Client: The target is the energy transducer TonB from Balneatrix alpica.

Target sequence: QAQAQAQAQAQAQAQAQAQAQAQAQAQAQQSASANRRASSILQAPRYVLGSAANPHPPYPERARRQGWQGQVVLGVWVNSNGEVVDIAVQQSSGYALLDRSALSTLKRWQFKPSGLARQHLPIRIEFRLDQ

Starting minibinder sequence: SRSLRDLLRLLRRIRRRIRRGSGESPFTEEDLDEIVRLREEIFDNGSEEDVERAFEANLEVLEEFERQ

Structure prediction before any mutation:
């Protein structure tokens, strides 16, 4: 009878330890999952400037001949499939021809799909002749 | 806008959890759902300035979290 009680206590302790370990593992997995989802939600859409999917806007020939240079900042909205769904000039380069080249090019960009309904980011495009 | 103010308030709460450095994630699923909802409302109804501010605020939180 004393031996049977000791065996029952050992089994109860082993079960409690197994349950505690399983709960700790589940909690750790929930935290890791939340962190991964947060990173996906908070991260800017991914792109690689100069790639086939994200080409640099062409320098307009007239702008090159006139020596026009500058930066344009574009606000770009991207859907869950990585497609551009809205775009606007947030800061002009000072030259409409440069701004239009950037707009027409970036509206066709393909970003890495995120699975999020919409994401927004500013993208800076520089037009320089002596780089 | 009201949605931008709500988003910024929520993100500040998350940043406080990040700074306290508890052993659990500073993000809850409820908070993440709310961030997505608020960003969609801001995109649909907000000004371009509000949209830009929301984007910047999201990145600030991510950058702070990754520094932990």
């Amino acid at each position: 009878q004393a031996q049977a009680q000791a065996q029952a206590q050992a089994q109860a302790q082993a079960q409690a330890q197994a349950q505690a370990q399983a709960q700790a593992q589940a909690q750790a997995q929930q935290s890791a999952s939340a962190n991964r989802r947060a990173s996906s939600i908070l991260q800017a859409p991914r792109y690689v400037l100069g790639s086939a999917a994200n080409p640099h806007p062409p320098y307009p020939e007239r702008a090159r001949r006139q020596g026009w240079q500058g930066q344009v900042v574009l606000g770009v909205w991207v859907n869950s499939n990585g497609e551009v769904v809205d775009i606007a000039v947030q800061q002009s380069s000072g030259y409409a021809l440069l701004d239009r080249s950037a707009l027409s090019t970036l509206k066709r960009w393909q970003f890495k799909p995120s699975g999020l309904a919409r994401q927004h980011l500013p993208i800076r495009i520089e037009f320089r002749l002596d780089q | 806008s009201r949605s931008l103010r709500d988003l910024l308030r929520l993100l500040r709460r998350i940043r406080r959890r990040i700074r306290r450095g508890s052993g659990e994630s500073p993000f809850t699923e409820e908070d993440l759902d709310e961030i997505v909802r608020l960003r969609e409302e801001i995109f649909d109804n907000g000004s371009e300035e509000d949209v830009e501010r929301a984007f910047e605020a999201n990145l600030e939180v991510l950058e702070e979290f990754e520094r932990q």

Consultant: All structures and binding effects here are computed predictions, not measurements.

Client: The first step combines P26H/F27I/E40L, in a binder loop and helix 2. What happens?

Consultant: Predicted binding is far weaker. Originally, binder Phe27 rests against the target's helical Ala38 and Leu42, while Pro26 and Glu40 only graze the target. The variant cannot be placed reliably. Losing the aromatic ring may matter, but no replacement is isolated.

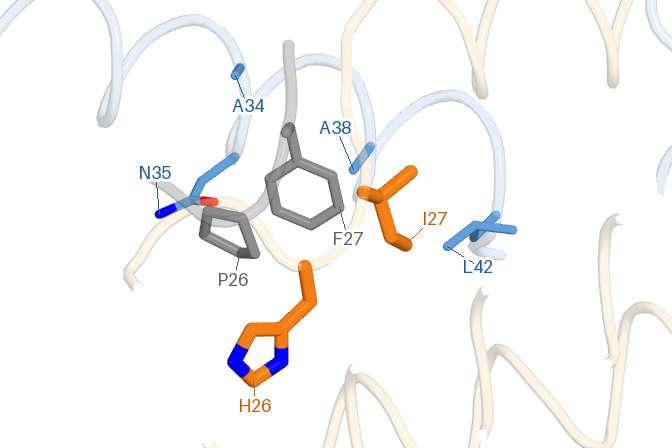
F27I and P26H near target Ala34, Asn35, Ala38 and Leu42, with old side chains gray, new ones orange and target residues blue. Dashes in these pictures mark polar contacts in a single prediction; a bond that most other predictions lack is treated as absent in the text.

Client: What about E52F, in helix 3?

Consultant: Predicted affinity rises. Glu52 only brushes target Gln90 and His120, whereas Phe52 lies against Val73, Pro122, Ile123 and Arg124 on the target's strands. The binder shifts, and its Phe43 gains target His120, Leu121 and Pro122. A ring probably suits this largely nonpolar patch better than a carboxylate. This becomes the baseline.

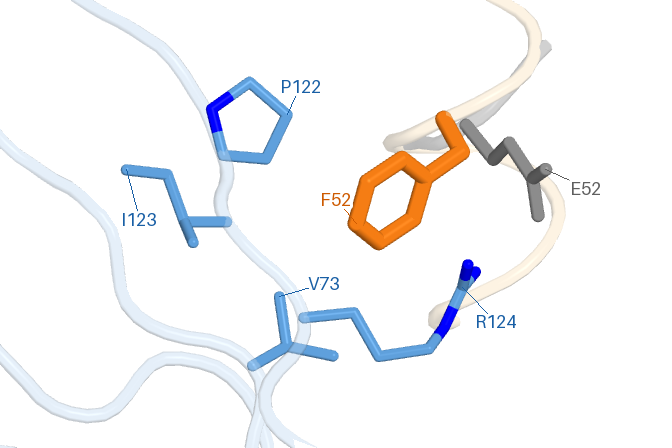
E52F with target Val73, Pro122, Ile123 and Arg124, the old binder overlaid on the new pose.

Client: And F43A, in helix 2?

Consultant: It is computed to be unfavorable. Phe43 covers target His120, Leu121 and Pro122, while alanine keeps no lasting contact, presumably because a methyl group cannot reach. Phe43 stays.

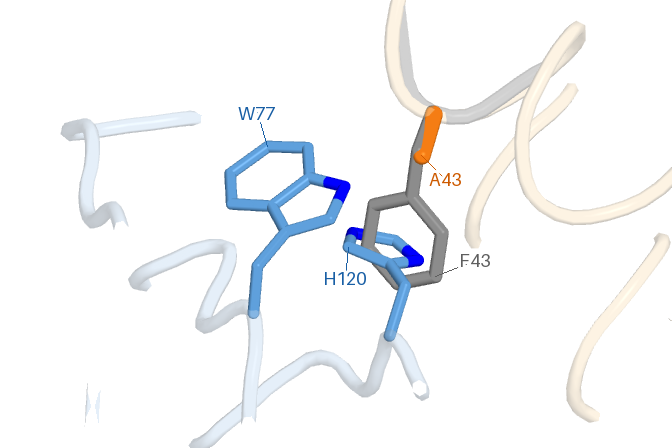
F43A with target Trp77 and His120, the old binder overlaid on the new pose.

Client: How does F52V fare?

Consultant: Predicted binding is weaker. Valine gives up the ring's strand contacts and merely skims target Gln90, and binder Phe43 loses target Leu121 and Pro122. Being hydrophobic seems insufficient without reach, so Phe52 remains.

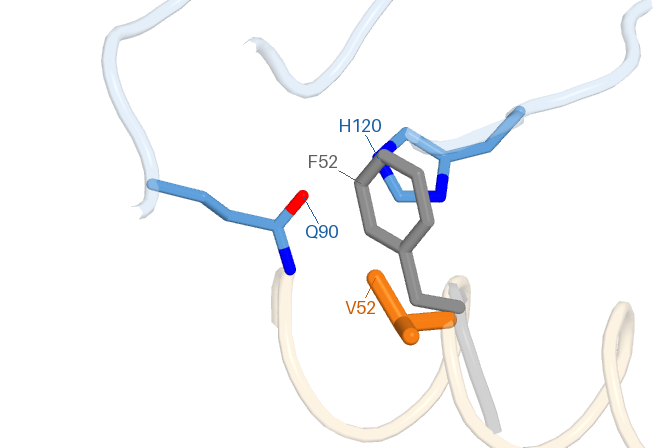
F52V with target Gln90 and His120, the old binder overlaid on the new pose.

Client: What does F27H/E29K/L59I do?

Consultant: Predicted affinity falls sharply, and no dependable binding arrangement emerges. In the baseline, binder Glu29 forms a salt bridge with target Arg37, which lysine could repel. Histidine is also more polar than Phe27, perhaps a poor match for target Ala38 and Leu42. Binder Leu59 has little contact to lose, but the effects cannot be separated. None is kept.

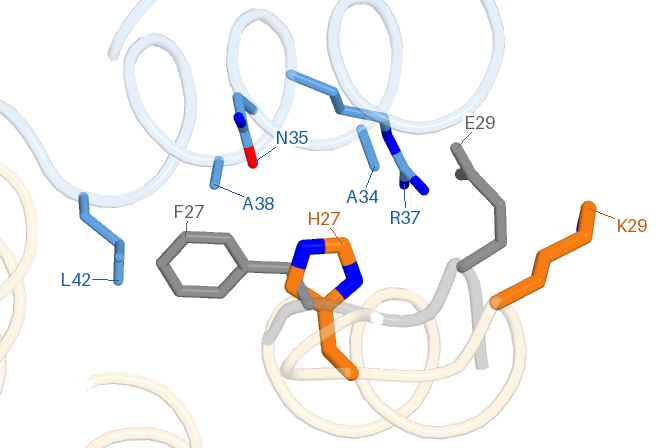
F27H and E29K with target Arg37, Ala38 and Leu42, the variant overlaid on the earlier pose.

Client: And L59Q, in helix 3?

Consultant: Predicted binding is stronger. Leu59 only grazes target Leu42, Gln43 and Ala44, where a helix gives way to a loop. Glutamine hydrogen-bonds to the Ala44 backbone, suggesting that this exposed spot suits a polar partner. Binder Phe43 also gains a backbone hydrogen bond to target Gln90. L59Q joins the baseline.

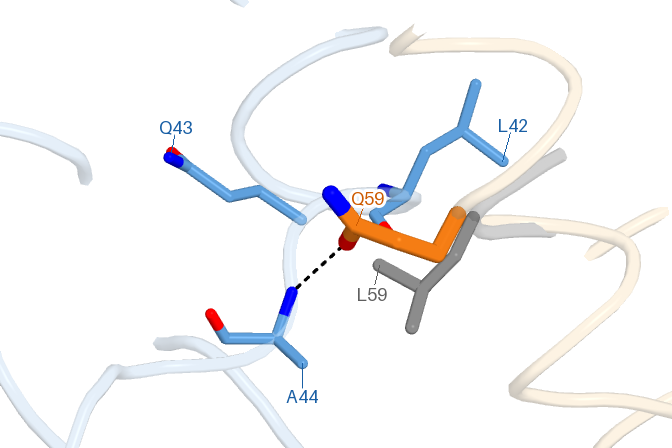
L59Q beside target Leu42, Gln43 and Ala44.

Client: What about F55M, one helical turn away?

Consultant: That is computed to be strongly unfavorable. Phe55 sits against target His120, Leu121 and Pro122; methionine keeps only Pro122 of these and picks up Ala44. Binder Phe43 also loses its hold on target Gln90. A flexible chain probably cannot replace the ring's broad face, and Phe55 stays.

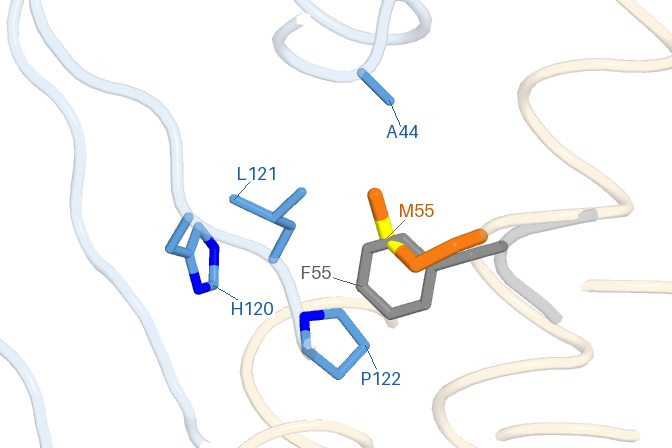
F55M among target Ala44, His120, Leu121 and Pro122.

Client: How does F43A behave on the present baseline?

Consultant: Predicted affinity falls steeply. Here Phe43 contacts target Gly75, Gln90 and His120, and its backbone bonds to Gln90. With alanine, the binder's placement is uncertain. Alanine has the same backbone groups, so the ring may be what holds this segment in position. The baseline stands.

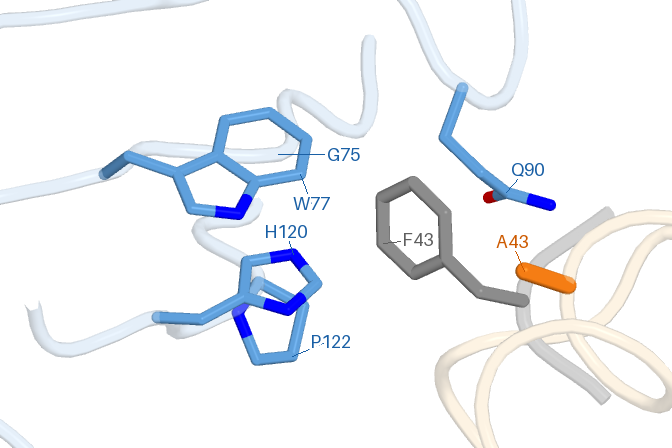
F43A with target Gly75, Gln90 and His120, the variant overlaid on the earlier pose.

Client: And G46F, in the loop between helices 2 and 3?

Consultant: Predicted binding is much weaker. Gly46 lightly touches target Gln90, and the variant yields no trustworthy complex to inspect. A bulky ring might crowd the turn, or the loop may need backbone angles that favor glycine. Gly46 is retained.

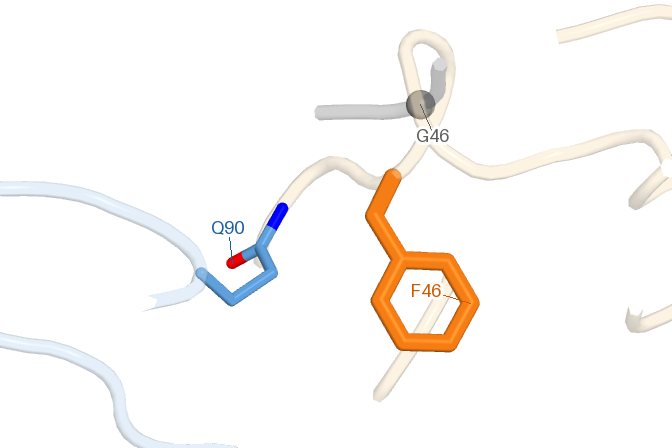
G46F near target Gln90, the variant overlaid on the earlier pose.

Client: What comes of R39Y, in helix 2?

Consultant: Predicted affinity falls. Arg39 lies along target Ile41 and hydrogen-bonds to its backbone. Tyrosine makes similar contacts with target His120 instead, while binder Phe55 loses His120. The new attachment apparently does not repay the lost one, so it is dropped.

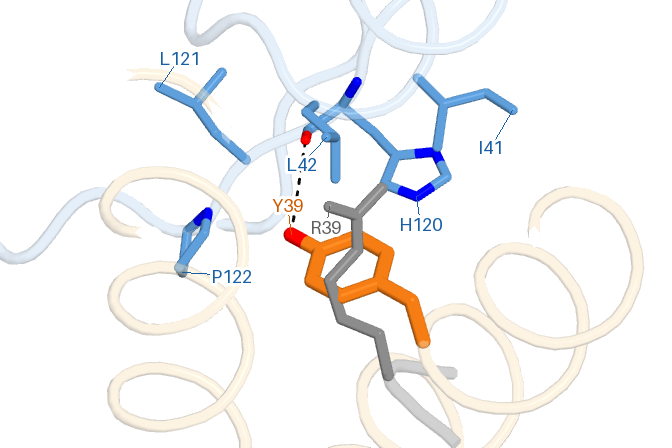
R39Y with target Ile41, Leu42 and His120.

Client: And R39A?

Consultant: It is computed to be highly unfavorable. Alanine leaves target Ile41 and meets Leu116 as the binder shifts. Binder Glu40 gains target Ala117, but Phe43 loses target Gln90 and His120. Both replacements suggest that arginine's long reach to the Ile41 backbone helps position the binder. Arg39 stays.

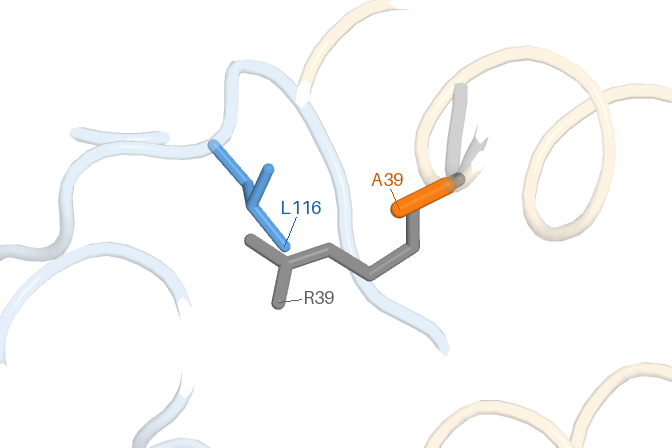
R39A with target Leu116, the old binder overlaid on the new pose.

Client: The next step is L32N, also in helix 2. What follows?

Consultant: Predicted binding is far weaker. Leu32 nestles against Arg37, Ala38 and Ile41 on the target helix. Asparagine keeps the latter two and bonds to the target's Ala34 backbone, while binder Ser25 loses its backbone bond to target Ser31. Burying an amide on this nonpolar surface probably costs more than the new bond returns. Leu32 remains.

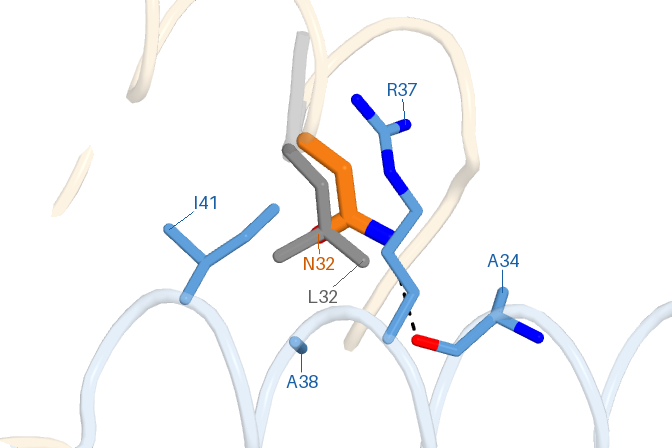
L32N with target Ala34, Arg37, Ala38 and Ile41, the old binder overlaid on the new pose.

Client: How about F55L?

Consultant: Predicted affinity falls a long way. Leucine retains target Pro122 but not His120 or Leu121, and binder Phe52 loses target Val73. As with methionine, a nonaromatic side chain seems unable to cover this strand. The baseline is unchanged.

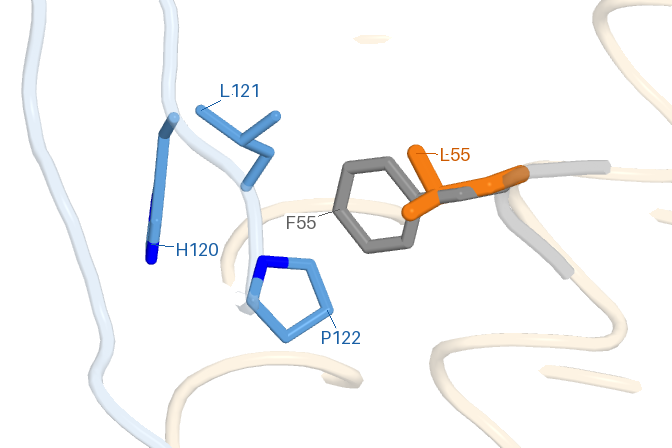
F55L against target His120, Leu121 and Pro122.

Client: What happens with D6R/E48Q/V51P?

Consultant: The combination is computed to be favorable. In the binder's loop, Glu48 contacts target Val73 and pairs with Arg124; Gln48 rests on target Gln91 instead, and binder Glu49 takes over the salt bridge. Pro51 touches target Pro122 as valine does, and may suit the start of helix 3. Position 6, in helix 1, has no stable target contact either way. Binder Glu40 also gains packing against target His120, and Gln59 a hydrogen bond to target Gln43. No single replacement can be credited, and all three enter the baseline.

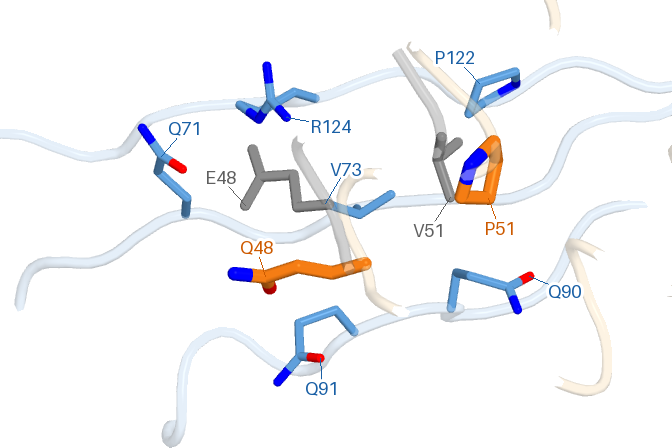
E48Q and V51P with target Val73, Gln91, Pro122 and Arg124.

Client: And E41D/F43A/D44E, all in helix 2?

Consultant: Predicted binding is weaker. Binder positions 41 and 44 have no persistent target contact before or after. Ala43 only skims target Gln90, giving up the backbone bond there and the packing against His120, Leu121 and Pro122. That fits the earlier F43A steps, though the other replacements may contribute. The set is discarded.

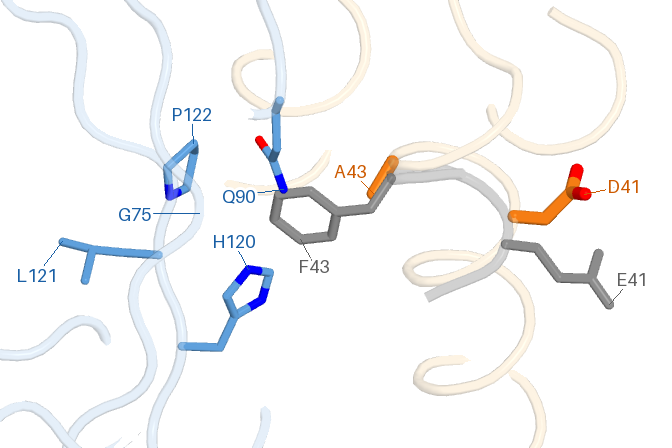
F43A and E41D with target Gln90, His120, Leu121 and Pro122.

Client: What about S3A/E30A/F55M?

Consultant: Predicted affinity falls. Binder positions 3 and 30, in helices 1 and 2, do not steadily engage the target in either form. Met55 keeps target Ala44 and Pro122 but loses Leu121, as does binder Phe43. The missing ring is again a plausible cause, though not isolated here. The baseline holds.

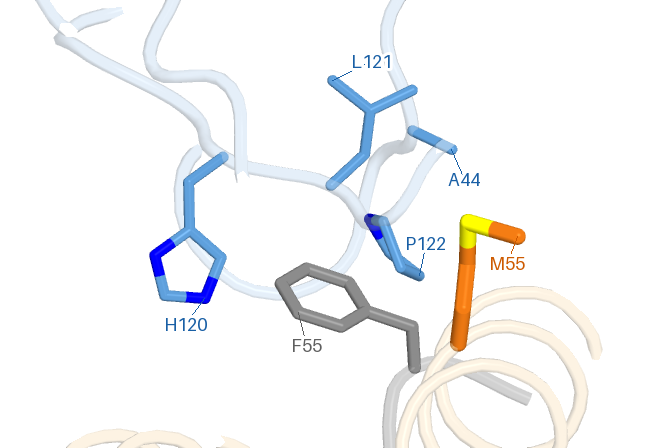
F55M with target Ala44, His120, Leu121 and Pro122.

Client: Which design comes out best overall?

Consultant: The one carrying D6R/E48Q/V51P/E52F/L59Q. Its predicted binding is far stronger than the starting design's, and its interface is modelled with confidence.

Final sequence: SRSLRRLLRLLRRIRRRIRRGSGESPFTEEDLDEIVRLREEIFDNGSQEDPFRAFEANQEVLEEFERQ

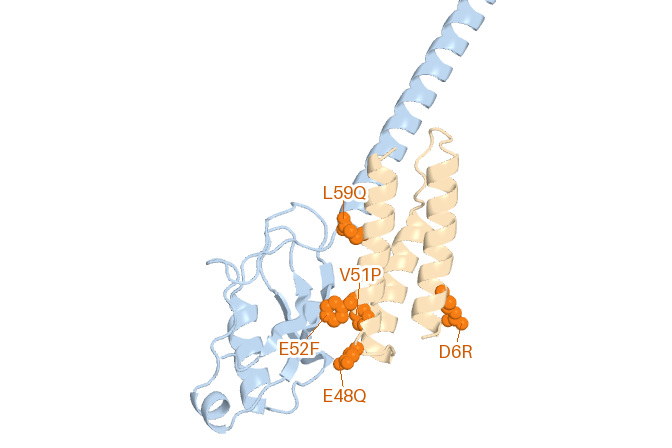
The whole final complex, with the target pale blue, the binder pale orange and side chains that differ from the start as orange spheres.

Client: So what does this target want from a binder?

Consultant: The predictions favor aromatic rings at binder positions 43, 52 and 55, covering the target's strands around Pro122. Along the target helix, they favor nonpolar Leu32, with Arg39 reaching the backbone of target Ile41. Binder Phe27 and Leu62 also meet target Leu42, and Glu29 and Asp33 pair with target Arg37, though none of those four is tested alone. At the edge, binder position 59 does better as a hydrogen-bonding glutamine near target Gln43 and Ala44, while Gln48 and Pro51 are supported only together with Arg6.

The predictions disfavor exchanging the three strand-facing rings for smaller or more flexible side chains, putting an amide at binder position 32, replacing Arg39 with tyrosine or alanine, and adding bulk at Gly46. A new hydrogen bond need not raise predicted affinity when established packing is lost with it.